Engineer: The target is a FAS1-like dehydratase domain-containing protein from an unclassified Mesorhizobium: MAPIRSGDRIRRRSTLAAIEEKQGRTGPLTFVTVRHDIANESGPVIEEDQIIVYRGAEAAAASPAPPANSPLAASHERTIDIDPVLLFRYSALTFNGHRIHYDAPYATGVEHYPGLVIHGPLQATLLMNFAAAIVGQSPRRFSFRGVHPATGPQRLLLSATSPGQDGMALEARSSDGHVTVKATAQW

The starting design is a 69-residue minibinder: MSIVEELLENGGELEEEFTLRPSPLTDDFNFYIVNAGKSATVFFRDKDGAVTFALTVDDDTPKSTTRAR

How does it sit?

Analyst: Its first strand pairs with the target's strand around Ile10 to Leu16, and its last runs between the target's Glu47 to Ile51 and Phe142 to Gly146. Its middle strands lay hydrophobic side chains against the target's helices. Every structure and binding outcome here is computed, with nothing measured.

Engineer: What does Leu8Lys+Arg67Pro do?

Analyst: It gives a predicted loss. Lys8 only grazes the target's Leu16, which leucine rested against. Pro67 loses the backbone hydrogen bond to the target's Glu47. Proline has no amide hydrogen and plausibly disrupts strand pairing, though either substitution could contribute. The starting design remains the running best.

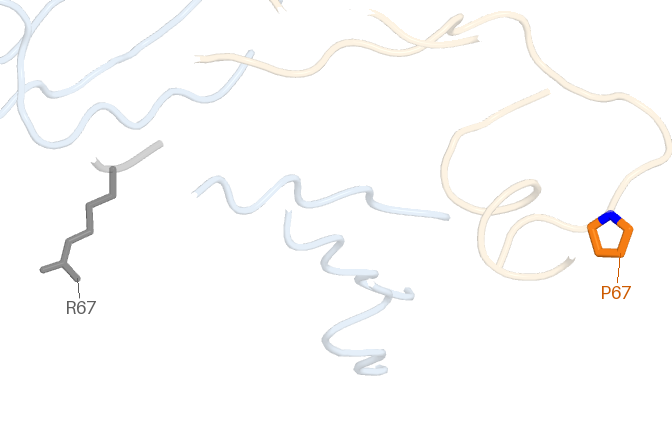
Arg67Pro, with the old binder overlaid on the new pose and no target residue near enough to draw; close-ups show old side chains gray, new ones orange and target residues blue. Each close-up shows one of several predicted models, with close polar atoms joined by dashes; the text goes by what most predictions agree on, which may be fewer bonds.

Engineer: And Phe53Leu+Lys63Gly?

Analyst: Predicted affinity rises, and both are carried forward. Leu53 keeps the target's Met128 and Pro139 but releases Arg140 to Phe142. Gly63 retains the backbone bond to the target's Ile51 while shedding lysine's contacts with Ile51 and Arg145. Less crowding, or less positive charge beside an arginine, may help.

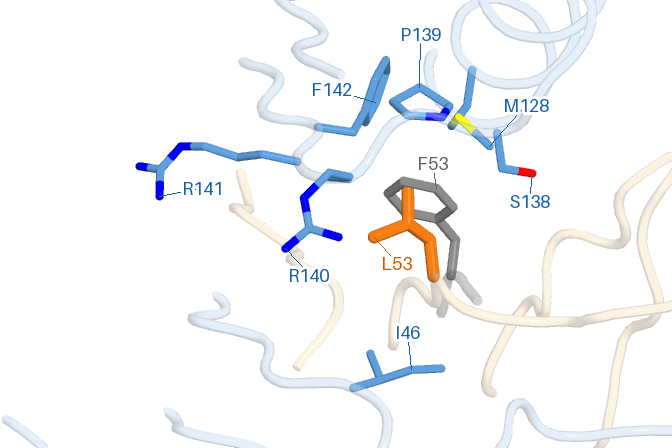
Phe53Leu beside the target's Met128, Pro139 and Phe142.

Engineer: How does Ala54Gly+Thr66Ile fare?

Analyst: It is inferior to the running best by the score. Gly54 gives up most of alanine's contact with the target's Ile46. Ile66 still meets the target's Glu48 and Phe142, but loses threonine's hydrogen bond to the Glu47 backbone. This trial cannot separate their effects.

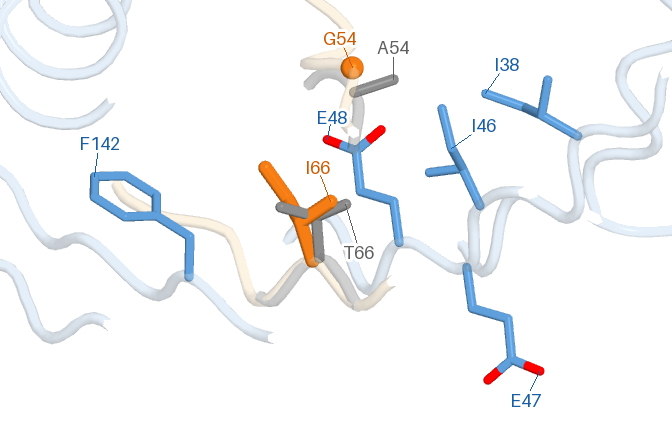
Thr66Ile and Ala54Gly near the target's Ile46, Glu48 and Phe142.

Engineer: What about Phe31Asn+Asp59Tyr?

Analyst: The pair is predicted to be tolerated, without displacing the running best. Asn31 trades contact with the target's Thr125 for a hydrogen bond to Asn129. Tyr59 leans against the target's Asn96 and Gly97, replacing aspartate's hydrogen bonds to Asn96, His98 and His101. The exchanges may offset each other.

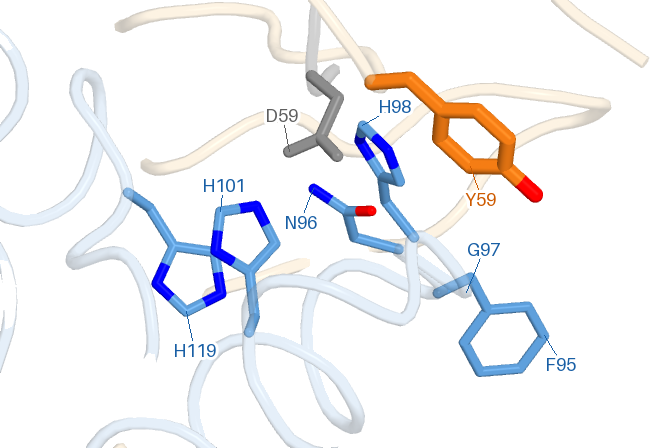
Asp59Tyr by the target's Asn96, Gly97, His98 and His101.

Engineer: What comes of Thr19Val+Pro62Val?

Analyst: The modelled interaction gets stronger, making this the running best. Val19 touches the target's Gly7 as threonine did. Val62 keeps proline's contacts with the target's Val53 and Gly146, and adds Ile51 and Arg145, including a backbone bond to Ile51. The binder's Asp60 also pairs with Val53. Restoring an amide hydrogen probably extends the sheet, though Val19 may contribute.

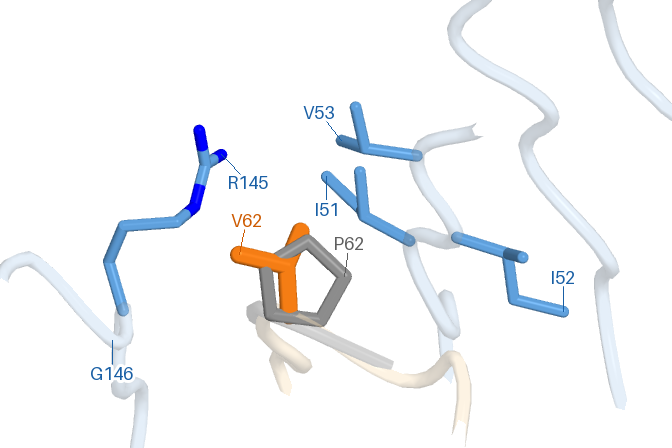
Pro62Val among the target's Ile51, Val53, Arg145 and Gly146.

Engineer: And Asp60Tyr+Thr66Val?

Analyst: Predicted affinity holds level, so neither is kept. Tyr60 preserves the backbone bond to the target's Val53 and reaches Tyr54. Val66, shaped like threonine, keeps the target's Glu48 and Phe142 but loses the hydrogen bond to Glu47, which therefore looks dispensable.

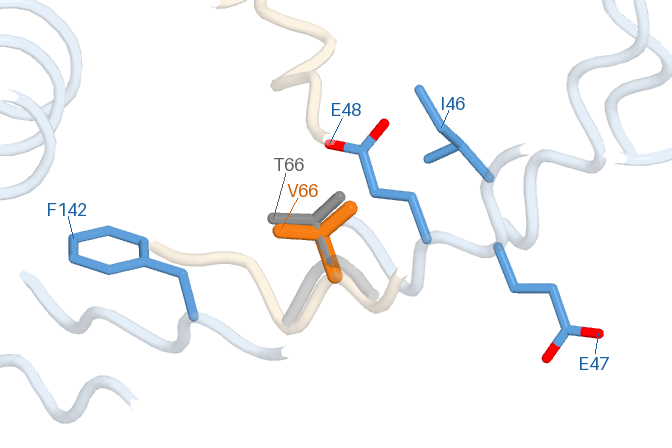
Thr66Val near the target's Glu47, Glu48 and Phe142.

Engineer: What if the pairing is Asn35Pro+Thr66Val?

Analyst: The score shows no real change, and the running best stands. Pro35 still touches the target's Phe95 but drops a hydrogen bond to the Leu93 backbone. Val66 behaves as before, so a missing hydroxyl alone seems unlikely to explain the loss with Ala54Gly+Thr66Ile.

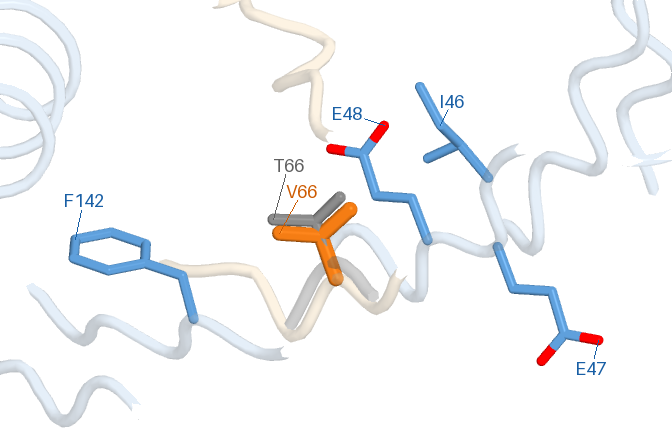
Thr66Val alongside the target's Ile46, Glu48 and Phe142.

Engineer: How about Glu16Ser+Ile33Leu?

Analyst: These are predicted to be neutral and are set aside. Ser16 loses the salt bridge to the target's Arg12 but keeps their backbone bond, which may matter more. Leu33 covers the target's Leu93 and Thr94 just as isoleucine did.

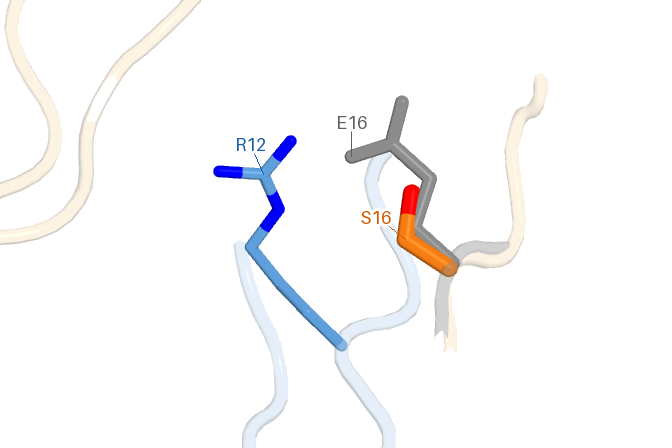
Glu16Ser next to the target's Arg12.

Engineer: What happens with Glu17Leu+Leu53Phe?

Analyst: Predicted affinity falls, and both are dropped. Leu17 touches the target's Arg11 as glutamate did, but without a complementary charge. Phe53 regains the target's Arg140 to Phe142, while the binder's Asp60 and Ser64 lose hydrogen bonds to Val53 and Glu48. Together with the earlier predicted gain, this suggests leucine fits better, although neither trial isolates position 53.

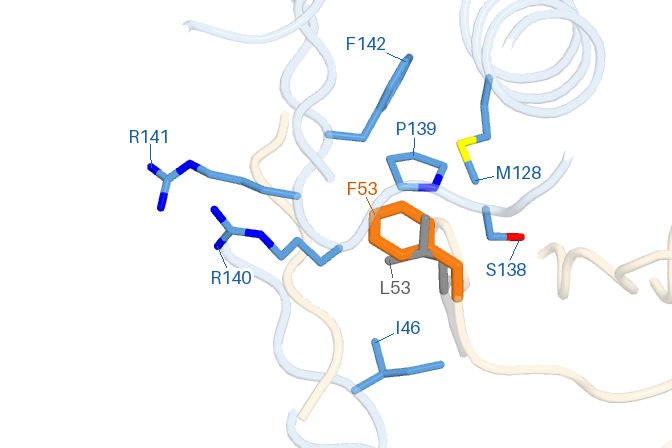
Leu53Phe beside the target's Met128 and Pro139 to Phe142.

Engineer: And Asp60Phe+Val62Asp?

Analyst: The modelled interaction is about as strong, leaving the running best in place. Phe60 loses the backbone bond to the target's Val53, but Asp62 bonds to that backbone instead and stays paired with Ile51 and Gly146. Position 62 apparently needs an available backbone more than a hydrophobic side chain.

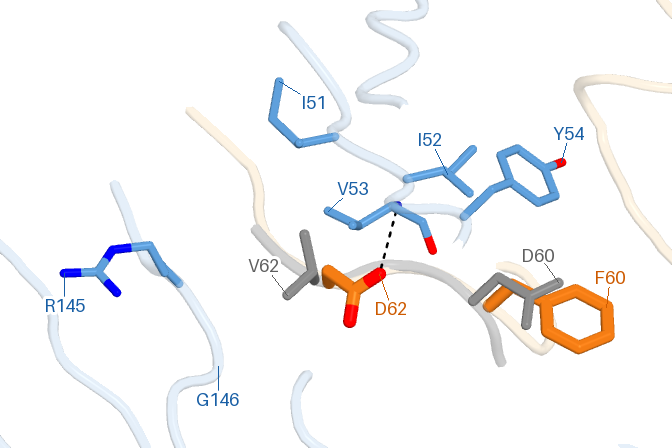
Val62Asp and Asp60Phe near the target's Ile51, Val53 and Gly146.

Engineer: What does Val42Met+Asp58Phe bring?

Analyst: Neither a predicted gain nor a loss, so it is not adopted. The larger Met42 and Phe58 settle against the target's Tyr90 and Ile52 respectively, which their predecessors only brushed. The binder's Val4 meanwhile loses Ile52, so contact may simply be redistributed.

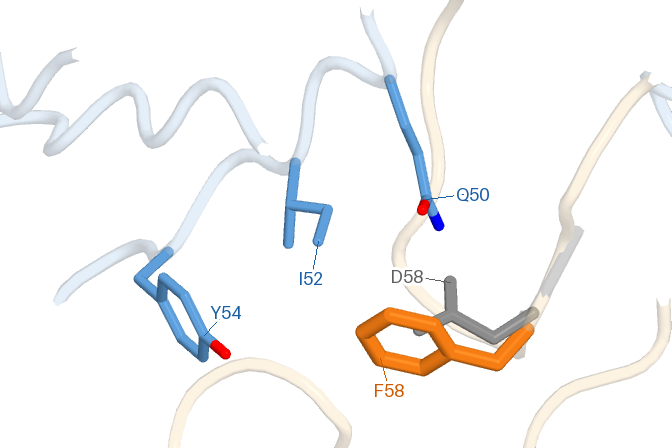
Asp58Phe by the target's Gln50, Ile52 and Tyr54.

Engineer: How does Gly12Asn+Arg67Lys compare?

Analyst: It ties with the running best by the score and is not retained. Asn12 keeps the backbone bond to the target's Leu16 and adds contact there. Lys67 preserves both the backbone bond and salt bridge to the target's Glu47. It also escapes arginine's closeness to the target's positive Arg35 and Arg141, without evident benefit.

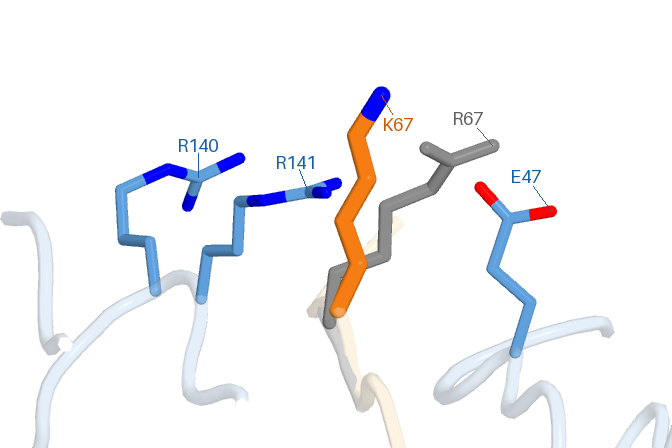
Arg67Lys near the target's Glu47, Arg140 and Arg141.

Engineer: And Val51Met+Arg69Trp?

Analyst: Predicted affinity hardly moves, and neither goes forward. Met51 keeps the target's Ile4 and adds Arg5. Trp69 sacrifices the salt bridge to the target's Glu47, yet still lies against Pro44, Val45 and Glu47. Both retain their backbone bonds, perhaps explaining the tolerance.

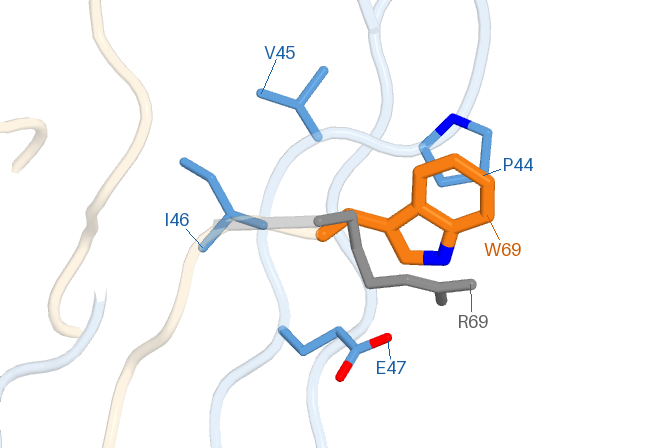
Arg69Trp alongside the target's Pro44, Val45 and Glu47.

Engineer: What about Phe31Tyr+Thr66Tyr?

Analyst: That is a large predicted loss, so the running best stays. Tyr31 keeps the target's Thr125 and adds Asn129. Tyr66, however, loses threonine's contacts with the target's Glu47, Glu48 and Phe142, and merely skims Val53. The ring probably cannot fit and displaces the strand, though Tyr31's share is unknown.

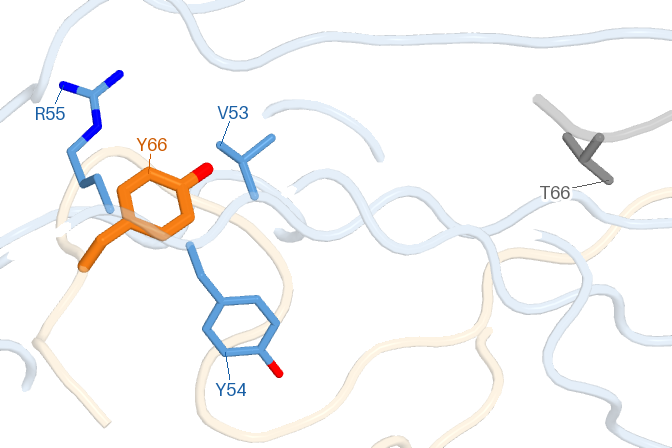
Thr66Tyr near the target's Val53, Tyr54 and Arg55, with the old binder overlaid on the new pose.

Engineer: What does Phe29Asp+Ala54Gly give?

Analyst: It is predicted to be advantageous and becomes the running best. Phe29 only grazed the target's Leu86, Asp29 has no lasting partner, and Gly54 again loosens contact with the target's Ile46. Those contacts don't explain the result, though the binder's Leu25 and Ile33 gain the target's Leu86 and Tyr90. Since Gly54 appears in both a predicted gain and a loss, suspicion for that loss shifts toward Ile66.

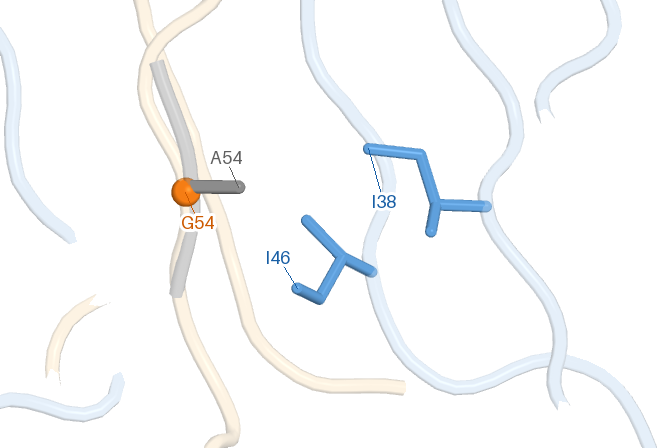
Ala54Gly beside the target's Ile38 and Ile46.

Engineer: And Leu7Ala+Glu13Asp?

Analyst: The pair is predicted to be damaging and is discarded. Leu7 spanned the target's Ser14, Thr15, Leu16 and Val34, whereas Ala7 reaches only Leu16. Asp13 keeps the salt bridge to the target's Arg13 but loses Thr15. Uncovering that partly hydrophobic patch is a likely cause, though both side chains shrink.

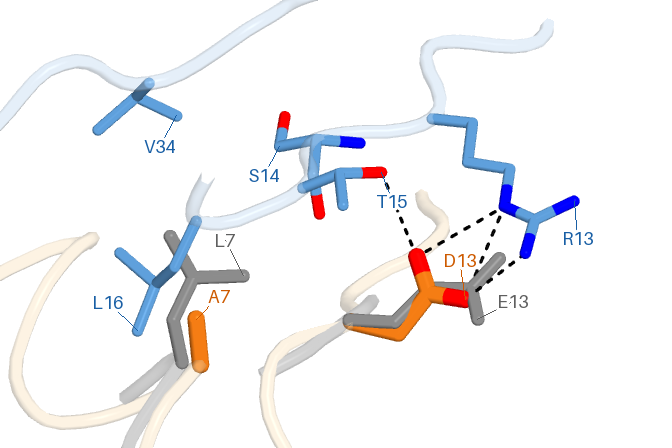
Glu13Asp and Leu7Ala near the target's Arg13 to Leu16 and Val34.

Engineer: Which design comes out best overall?

Analyst: The one carrying Thr19Val+Phe29Asp+Phe53Leu+Ala54Gly+Pro62Val+Lys63Gly, with a large predicted gain over the start and a confidently modelled interface: MSIVEELLENGGELEEEFVLRPSPLTDDDNFYIVNAGKSATVFFRDKDGAVTLGLTVDDDTVGSTTRAR

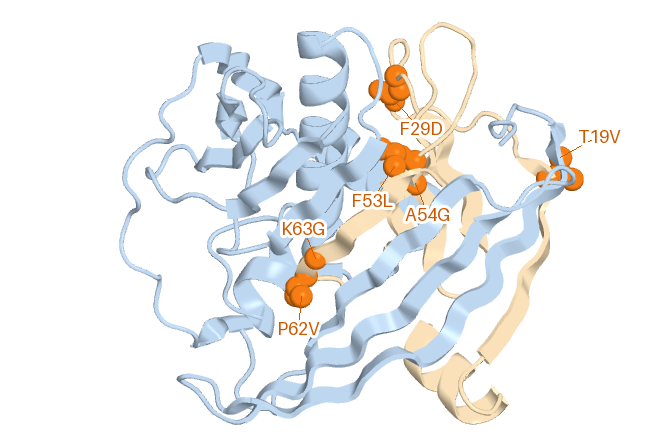
The whole final complex, with the target pale blue, the binder pale orange and side chains that differ from the start as orange spheres.

Engineer: So what does this target want from a binder?

Analyst: The predictions favor continuous backbone pairing along binder positions 12 to 20 and 60 to 69. They favor an amide hydrogen at 62 and 67, glycine over lysine at 63, and a compact threonine or valine at 66. Leucine appears to suit 7 and 8, over the target's Leu16, and 53, against Met128 and Pro139. The binder's Leu25, Ile33, Phe44 and Leu55 supply further hydrophobic contact, while Glu13 and Glu15 complement the target's arginines. The salt bridges from 16 and 69 look optional.

Since substitutions come in pairs, individual preferences remain inferences. With that caution, the predictions argue against proline in the final strand, larger side chains at 66, phenylalanine at 53, and weakening the hydrophobic cover at 7 and 8.